Target, membrane-bound lysozyme-inhibitor of c-type lysozyme from Roseobacteraceae: MKHSLLSLALTGASFCAFPVMANEITGAVLLTMISGQSYDCVQGQIPLEWHVSEISPDATTVGYTAVVRGKTVAAEYEITSNGRLSSDGYGAERIVEQNPDGSLTVTRADGKAMVCISR

Starting design, a 63-residue minibinder: SEKEALIRALERIYEELKRTPPGSPEARKLRQQLRRIIIELMLFEDLTEAERRLIEYIRRRIQ

The two are predicted to dock like this:
């Protein structure tokens, strides 16, 4: 009888189309986003810097530098046919998702994840 | 454990690198494998002093 009941129905009908979730980023979108960028990341309790280099001219690899506990290691990801970063033999493909707050979550095949904020 | 398996792999691959001609494609591949293992190991919260020293020694040798 009251108009407030109609308002509840309209509210329910208006807001169900698309859940807000972290979305995986792959391919050219991923590489454009991360190439040449630096991040402050945390995996578990361990902070690390993640410095992403340019992709290779043939778009098959991308270099990076990790700084952990003040120690620097430079390595490369392979870029898979699915447009993902891969470290063959150690964690396989990385799933990169952008979180609602703009940070990135980079998840290994074993479920370990680092959360990264652009510097 | 995963950490201990990675330490064994690090030691094994480093020994192979020492027996591999410097500058060869094989040596470059082995160094890349070692670098990937080192990054994974550096992210363990429970590294012992001996493990940290081993990782650092190899990291410096393969830069």
């Amino acid at each position: 009888m009251k108009h407030s009941l109609l308002s509840l129905a309209l509210t329910g009908a208006s807001f169900c189309a698309f859940p807000v979730m972290a979305n995986e980023i792959t391919g050219a979108v991923l590489l454009t986003m991360i190439s040449g960028q630096s991040y402050d990341c945390v995996q578990g309790q361990i902070p690390l810097e993640w410095h992403v280099s340019e992709i290779s001219p043939d778009a098959t690899t991308v270099g990076y530098t990790a700084v952990v506990r003040g120690k620097t290691v430079a390595a490369e990801y392979e870029i898979t046919s699915n447009g993902r970063l891969s470290s063959d033999g150690y964690g396989a493909e990385r799933i990169v998702e952008q979180n609602p707050d703009g940070s990135l979550t980079v998840t290994r095949a074993d479920g370990k994840a680092m959360v990264c904020i652009s510097r | 454990s995963e950490k201990e398996a990675l330490i064994r792999a690090l030691e094994r691959i480093y020994e192979e690198l020492k027996r591999t001609p410097p500058g060869s494609p094989e040596a470059r591949k082995l160094r890349q494998q070692l670098r990937r293992i080192i990054i994974e190991l550096m992210l363990f919260e429970d590294l012992t002093e001996a493990e940290r020293r081993l990782i650092e020694y190899i990291r410096r040798r393969i830069q």

All structures and outcomes described here are computed, and none has been measured experimentally.

## Mutant 1

Two substitutions are made in binder helix 2, isoleucine 39 to tyrosine and glutamate 40 to glutamine, and the modelled interface deteriorates sharply. In the starting design, Ile39 rests against target Tyr64, Ala66 and Val73, while Glu40 forms salt bridges with target Arg94 and Arg108. The mutant cannot be placed reliably on the target. Crowding by the larger ring and loss of the negative charge are both plausible causes. The starting design remains the incumbent.

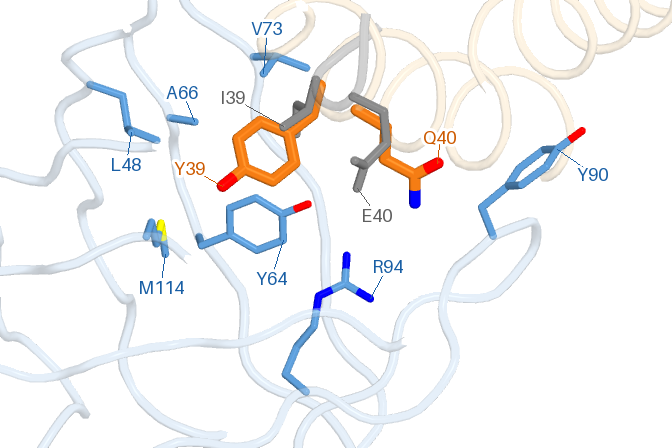
Isoleucine 39 to tyrosine and glutamate 40 to glutamine near target Tyr64, Val73 and Arg94, with old side chains gray, new ones orange and target residues blue. The close-ups each come from a single predicted structure, whose polar contacts are dashed; the discussion ignores those that don't recur across predictions.

## Mutant 2

Changing methionine 42 to isoleucine in helix 2 gives a mutant that underperforms heavily in silico. Met42 lies against target Val68 and Val73 and makes a backbone hydrogen bond to target Arg69. No dependable complex emerges with isoleucine. Since both residues are hydrophobic, shape may be responsible: isoleucine branches close to the backbone and is less adaptable than methionine.

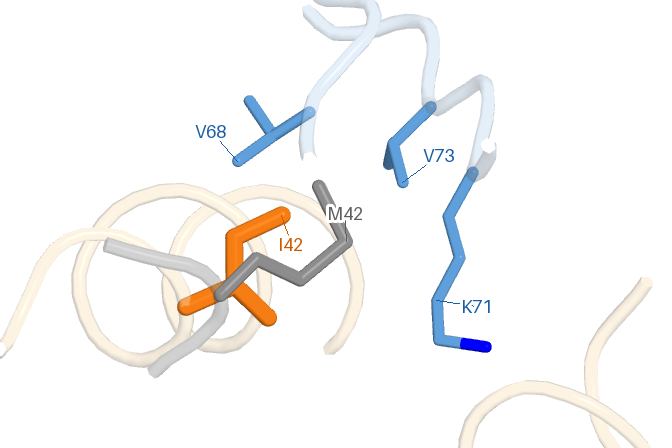
Methionine 42 to isoleucine, beside target Val68, Lys71 and Val73.

## Mutant 3

With leucine 43 to isoleucine in helix 2 and arginine 59 to proline in helix 3, the modelled interface deteriorates greatly. Leu43 sits among target Gln43, Ile46, Leu48 and Val68, and Arg59 contacts target Lys71, Thr72 and Val73. The mutant's placement is uncertain. Proline may disrupt the helix, or isoleucine may fit the leucine site poorly.

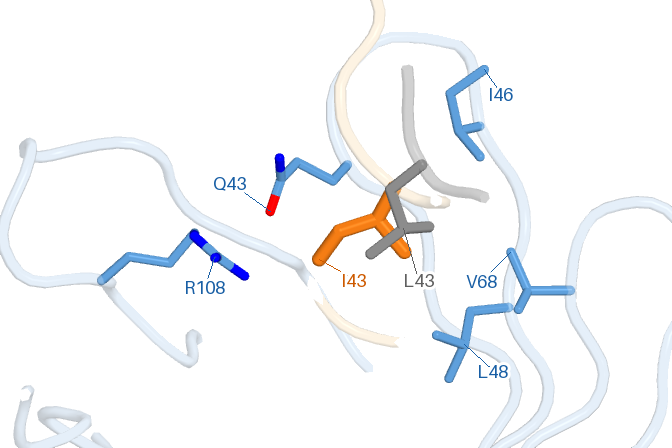
Leucine 43 to isoleucine, among target Gln43, Ile46, Leu48 and Val68.

## Mutant 4

The substitution of glutamate 2 to isoleucine, in helix 1, underperforms the incumbent in silico. Glu2 forms salt bridges with target Arg108 and Lys112, although it lies near the like-charged target Asp110. Isoleucine only leans on Asp110. The two ion pairs appear to be worth more than relief from that repulsion.

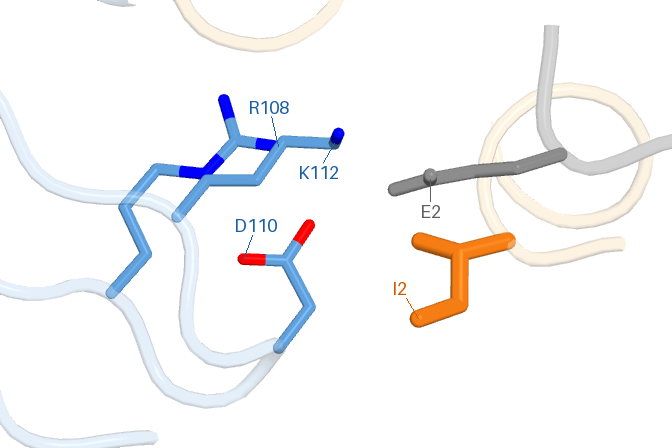
Glutamate 2 to isoleucine, with target Arg108, Asp110 and Lys112.

## Mutant 5

On changing methionine 42 to leucine, the modelled interface improves, and this mutant becomes the incumbent. Leu42 keeps the contact with target Val68 and the backbone hydrogen bond to target Arg69, but meets target Lys71 in place of Val73. Binder Leu43 loses contact with target Leu48. The contrast with isoleucine suggests that this position suits a hydrophobic residue whose branch lies farther from the backbone, a shape that also favors helices.

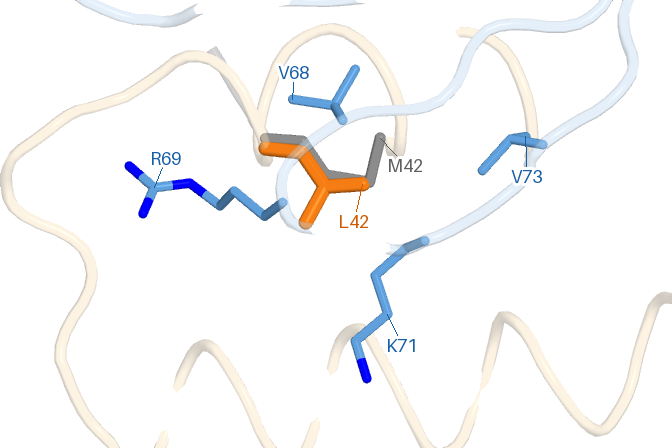
Methionine 42 to leucine, beside target Val68, Arg69, Lys71 and Val73.

## Mutant 6

Glutamine 32 to isoleucine is combined with isoleucine 39 to tryptophan in helix 2, and the pair underperforms by a wide margin in silico. Gln32 hydrogen-bonds to the backbone of target Glu76, which an isoleucine side chain cannot do. The mutant adopts no trustworthy arrangement on the target. As in mutant 1, an aromatic ring may be too large for the site of Ile39, though neither mutant tests this alone.

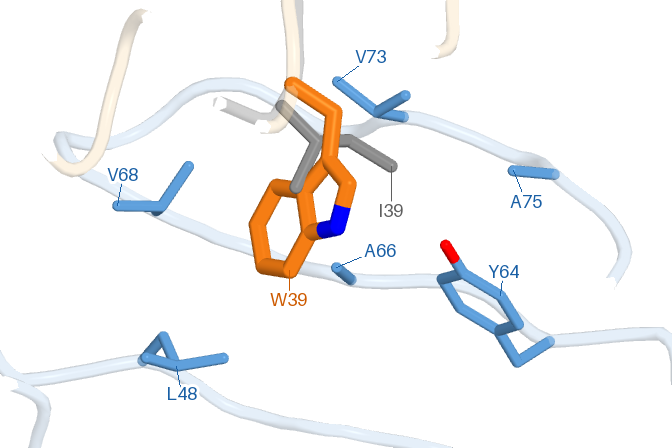
Isoleucine 39 to tryptophan, near target Tyr64, Ala66 and Val73.

## Mutant 7

Helix 2 receives glutamine 33 to methionine and isoleucine 37 to valine, and the modelled interface deteriorates. Gln33 grazes target Asp88 and Tyr90, and Ile37 rests on that tyrosine; neither replacement holds a stable contact. Binder Leu43 also trades target Val68 for Gln43 and Leu48. Valine, one carbon smaller than isoleucine, may no longer reach the tyrosine ring.

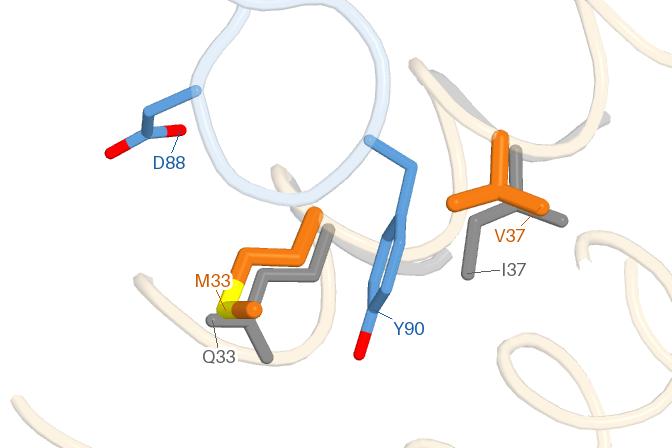
Glutamine 33 to methionine and isoleucine 37 to valine, with target Asp88 and Tyr90.

## Mutant 8

A mutant carrying leucine 6 to histidine in helix 1 underperforms in silico. Both side chains lie against target Tyr90. Elsewhere, binder Glu2 loses its salt bridge to target Arg108, while binder Arg36 gains one to target Asp88. The more polar histidine may cover the tyrosine less well, or may unsettle the nearby ion pairs.

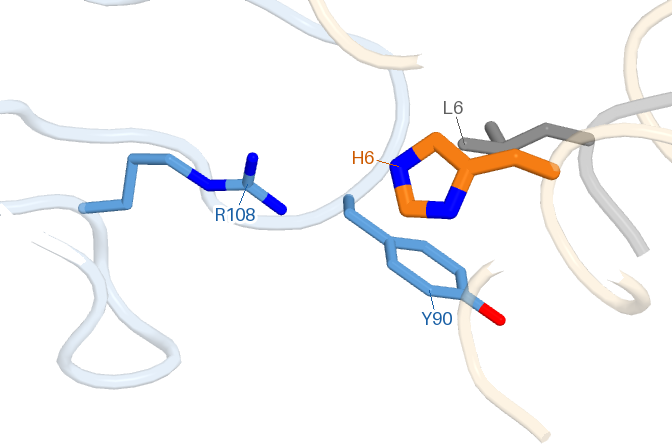
Leucine 6 to histidine, beside target Tyr90 and Arg108.

## Mutant 9

Glutamate 45 to proline, in the loop after helix 2, accompanies arginine 59 to leucine in helix 3. The modelled interface improves, and both are carried forward. Leu59 gives up a hydrogen bond to the backbone of target Thr72 but still lies on target Lys71 and Val73, now without a positive charge beside the lysine. Pro45 loses the glutamate's hydrogen bond to the backbone of target Gln45 and only brushes target Ile46 and Arg69. Binder Leu43 and Leu47 gain packing contacts. Reduced repulsion, a stiffer loop or both could account for the gain.

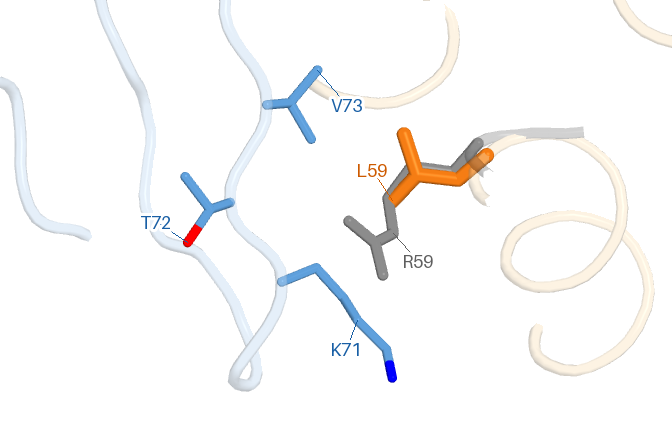
Arginine 59 to leucine, alongside target Lys71, Thr72 and Val73.

## Mutant 10

Together, glutamine 32 to asparagine and glutamate 40 to phenylalanine underperform severely in silico. In this incumbent, Gln32 only skims target Ala74, Ala75 and Glu76, and the shorter Asn32 makes no lasting contact. Glu40 lightly touches target Tyr90, Arg94 and Arg108, whereas Phe40 presses against target Tyr90, Gly91 and Arg108. The added packing may not compensate for removing an acid near two arginines.

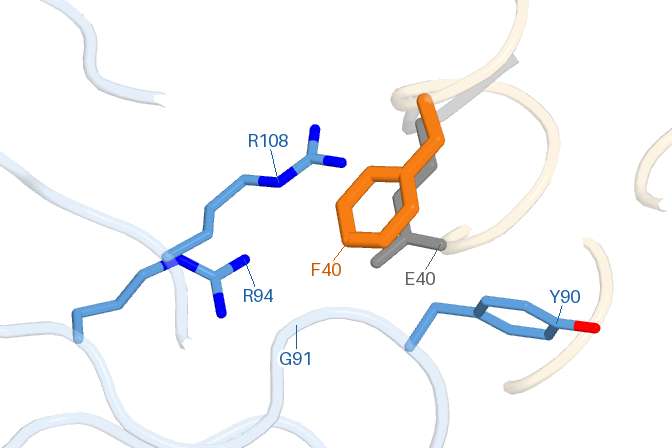
Glutamate 40 to phenylalanine, with target Tyr90, Gly91, Arg94 and Arg108.

## Mutant 11

After leucine 6 to proline in helix 1 and leucine 47 to tyrosine in the loop, the modelled interface deteriorates markedly. Pro6 contacts target Tyr90, which Leu6 now only grazes, and Tyr47 adds a hydrogen bond to the existing contact with target Arg69. However, binder Glu2 loses its salt bridges to target Arg108 and Lys112. Proline lacks a backbone amide hydrogen and may distort the start of the helix, displacing Glu2.

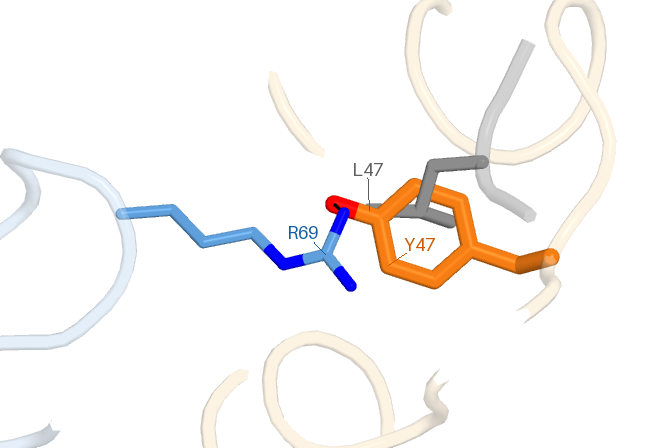
Leucine 47 to tyrosine, next to target Arg69.

## Mutant 12

Isoleucine 38 to arginine and glutamate 40 to leucine, both in helix 2, yield a mutant that greatly underperforms in silico. Ile38 has only a marginal contact with target Val73, and the mutant's contacts cannot be assigned with confidence. Both substitutions make the binder more positive, which may be unfavorable near target Lys71, Arg94 and Arg108.

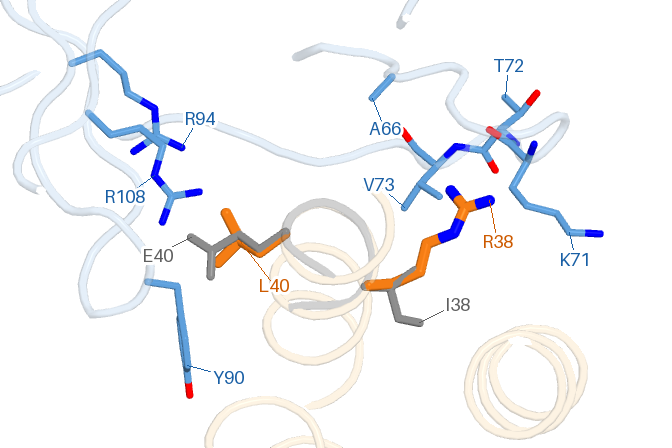
Isoleucine 38 to arginine and glutamate 40 to leucine, superimposed on the earlier design's pose, with target Lys71, Val73, Arg94 and Arg108.

## Mutant 13

When glutamate 40 to phenylalanine is made alone, the modelled interface deteriorates. The ring settles against target Tyr90, Arg94 and Arg108, which glutamate touches only lightly, so complementary charge seems to matter more here than bulk. The loss is smaller than in mutant 10, suggesting that Asn32 carries a cost of its own in that setting.

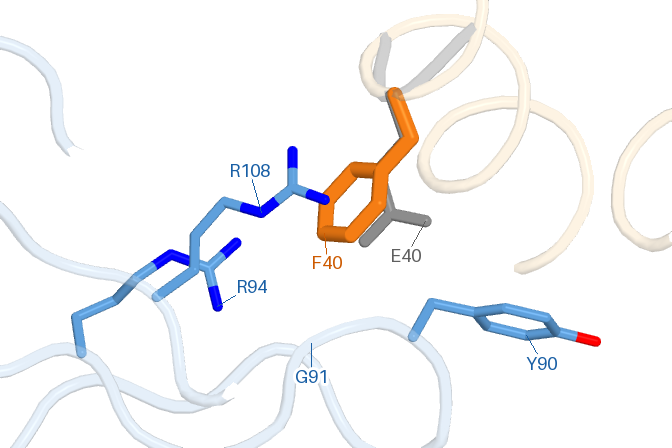
Glutamate 40 to phenylalanine, facing target Tyr90, Arg94 and Arg108.

## Mutant 14

Glutamate 11 to lysine, in helix 1, leaves the modelled interface about as good as before and is not retained. Neither residue engages the target, which probably explains why charge reversal is tolerated. Binder Leu47 and Leu59 lose contact with target Arg69 and Lys71, respectively, at no evident cost.

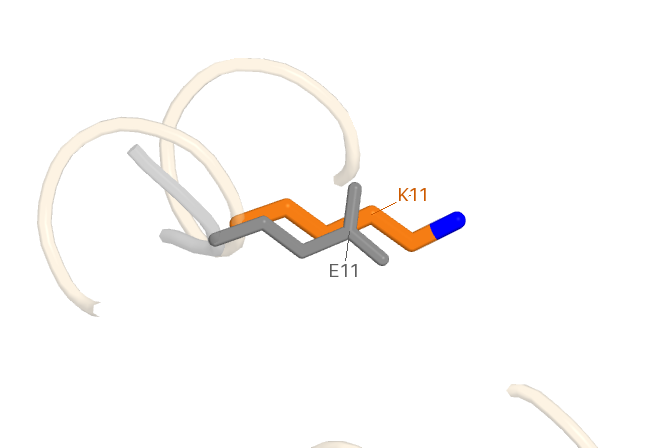
Glutamate 11 to lysine, with no target residue close enough to be drawn.

## Mutant 15

Pairing glutamine 32 to asparagine with arginine 36 to valine in helix 2 produces a mutant that far outperforms the incumbent in silico and replaces it. Asn32 lies against target Glu76 and hydrogen-bonds to its backbone, where Gln32 makes only a glancing contact. Val36 exchanges a salt bridge with target Glu78 for contact with target Ser87, and binder Glu40 gains packing against target Arg108. Because Asn32 finds no partner in mutant 10, its value appears to depend on context. Removing the long arginine may let the helix seat more closely, but valine is not tested alone.

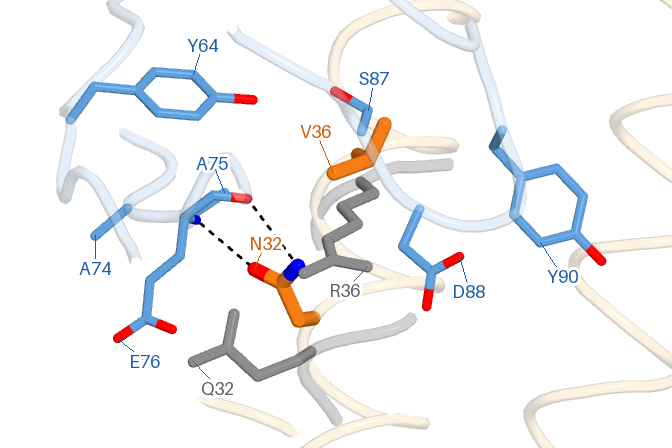
Glutamine 32 to asparagine and arginine 36 to valine, near target Glu76, Ser87 and Tyr90.

## Mutant 16

With isoleucine 13 to threonine in helix 1 and arginine 52 to alanine in helix 3, performance in silico is essentially unchanged, and the incumbent stands. Thr13 loses the isoleucine's contact with target Tyr90, position 52 makes no regular contact either way, and binder Glu56 stops packing against target Lys71. These lost contacts seem to contribute little.

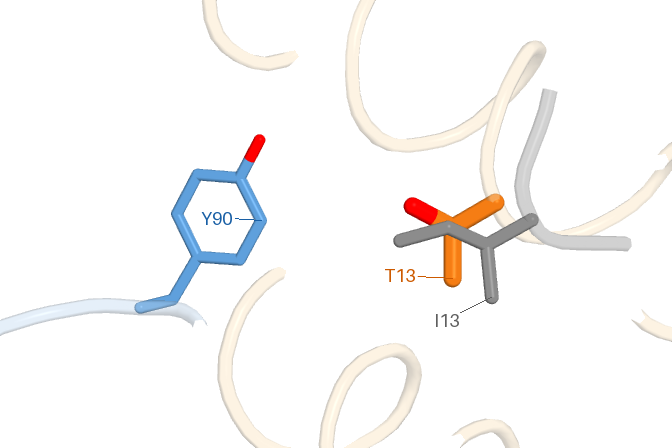
Isoleucine 13 to threonine, with target Tyr90.

## Mutant 17

Glutamine 33 to methionine, made on its own, roughly matches the incumbent in silico and is not adopted. The side chain shifts from target Tyr90 to Gly89, and binder Asn32 no longer packs against target Glu76. This tolerance points to Val37 as the likelier liability in mutant 7, although the background has since changed.

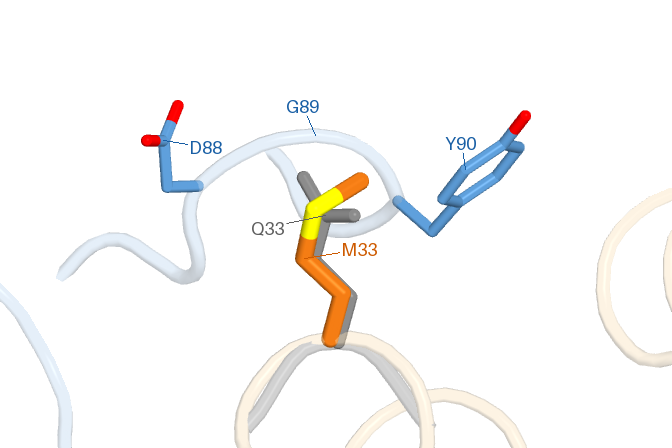
Glutamine 33 to methionine, beside target Asp88, Gly89 and Tyr90.

## Mutant 18

Lysine 29 to histidine and leucine 43 to arginine are introduced into helix 2, and the modelled interface deteriorates steeply. His29 replaces a salt bridge to target Asp88 with a hydrogen bond and packing. Arg43 hydrogen-bonds to target Gln43 and touches target Ile46 and Leu48, but loses the leucine's contact with target Val68. Both the lost ion pair and a charge placed in a hydrophobic patch could contribute.

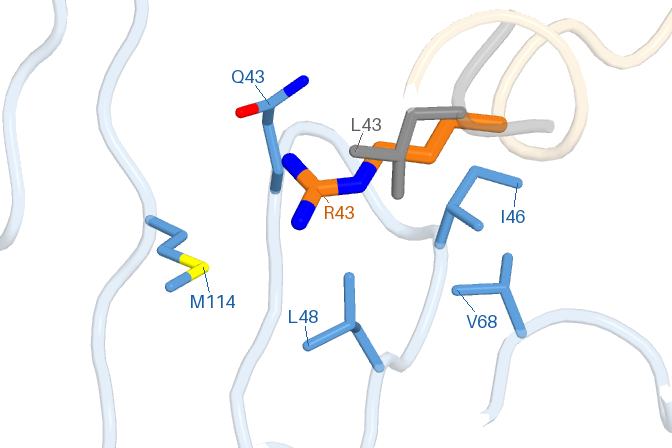
Leucine 43 to arginine, among target Gln43, Ile46, Leu48 and Val68.

## Final design

The best design is mutant 15, which far outperforms the starting design in silico and has a confidently predicted interface. It carries glutamine 32 to asparagine, arginine 36 to valine, methionine 42 to leucine, glutamate 45 to proline and arginine 59 to leucine.

Final sequence: SEKEALIRALERIYEELKRTPPGSPEARKLRNQLRVIIIELLLFPDLTEAERRLIEYILRRIQ

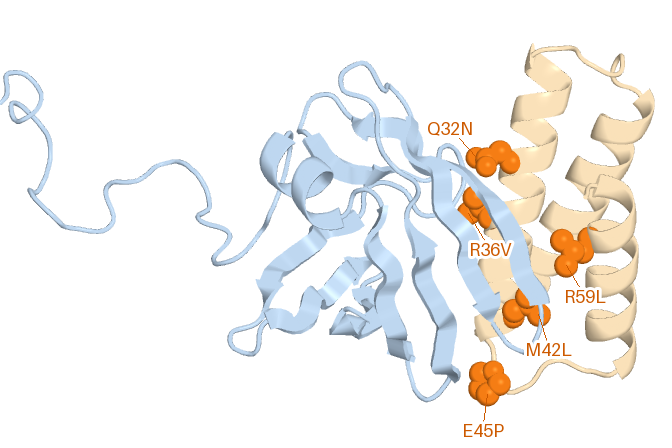
The final complex, with the target pale blue, the binder pale orange and side chains that differ from the start as orange spheres.

## What the predictions favor

The predictions favor aliphatic side chains on binder helix 2 facing the target's strands: Ile39 against Tyr64, Ala66 and Val73, Leu42 against Val68 and Lys71, and Leu43 against Ile46 and Val68. Binder Ile37 covers target Tyr90, while binder Leu42 and Phe44 make backbone hydrogen bonds to target Arg69.

Around this core, complementary charge is preferred. Binder Glu2 pairs with target Arg108 and Lys112, Glu40 with target Arg94 and Arg108, Lys29 with target Asp88, and Glu56 with target Lys71. In the binder, the compact Asn32 and Val36 are favored as a pair, as are Pro45 and the uncharged Leu59.

Single substitutions argue against isoleucine at binder position 42, histidine at 6, and hydrophobic replacements for the acids at 2 and 40. Less directly, double mutants argue against aromatic residues at 39, a smaller side chain at 37, arginine at 43 and proline within the helices.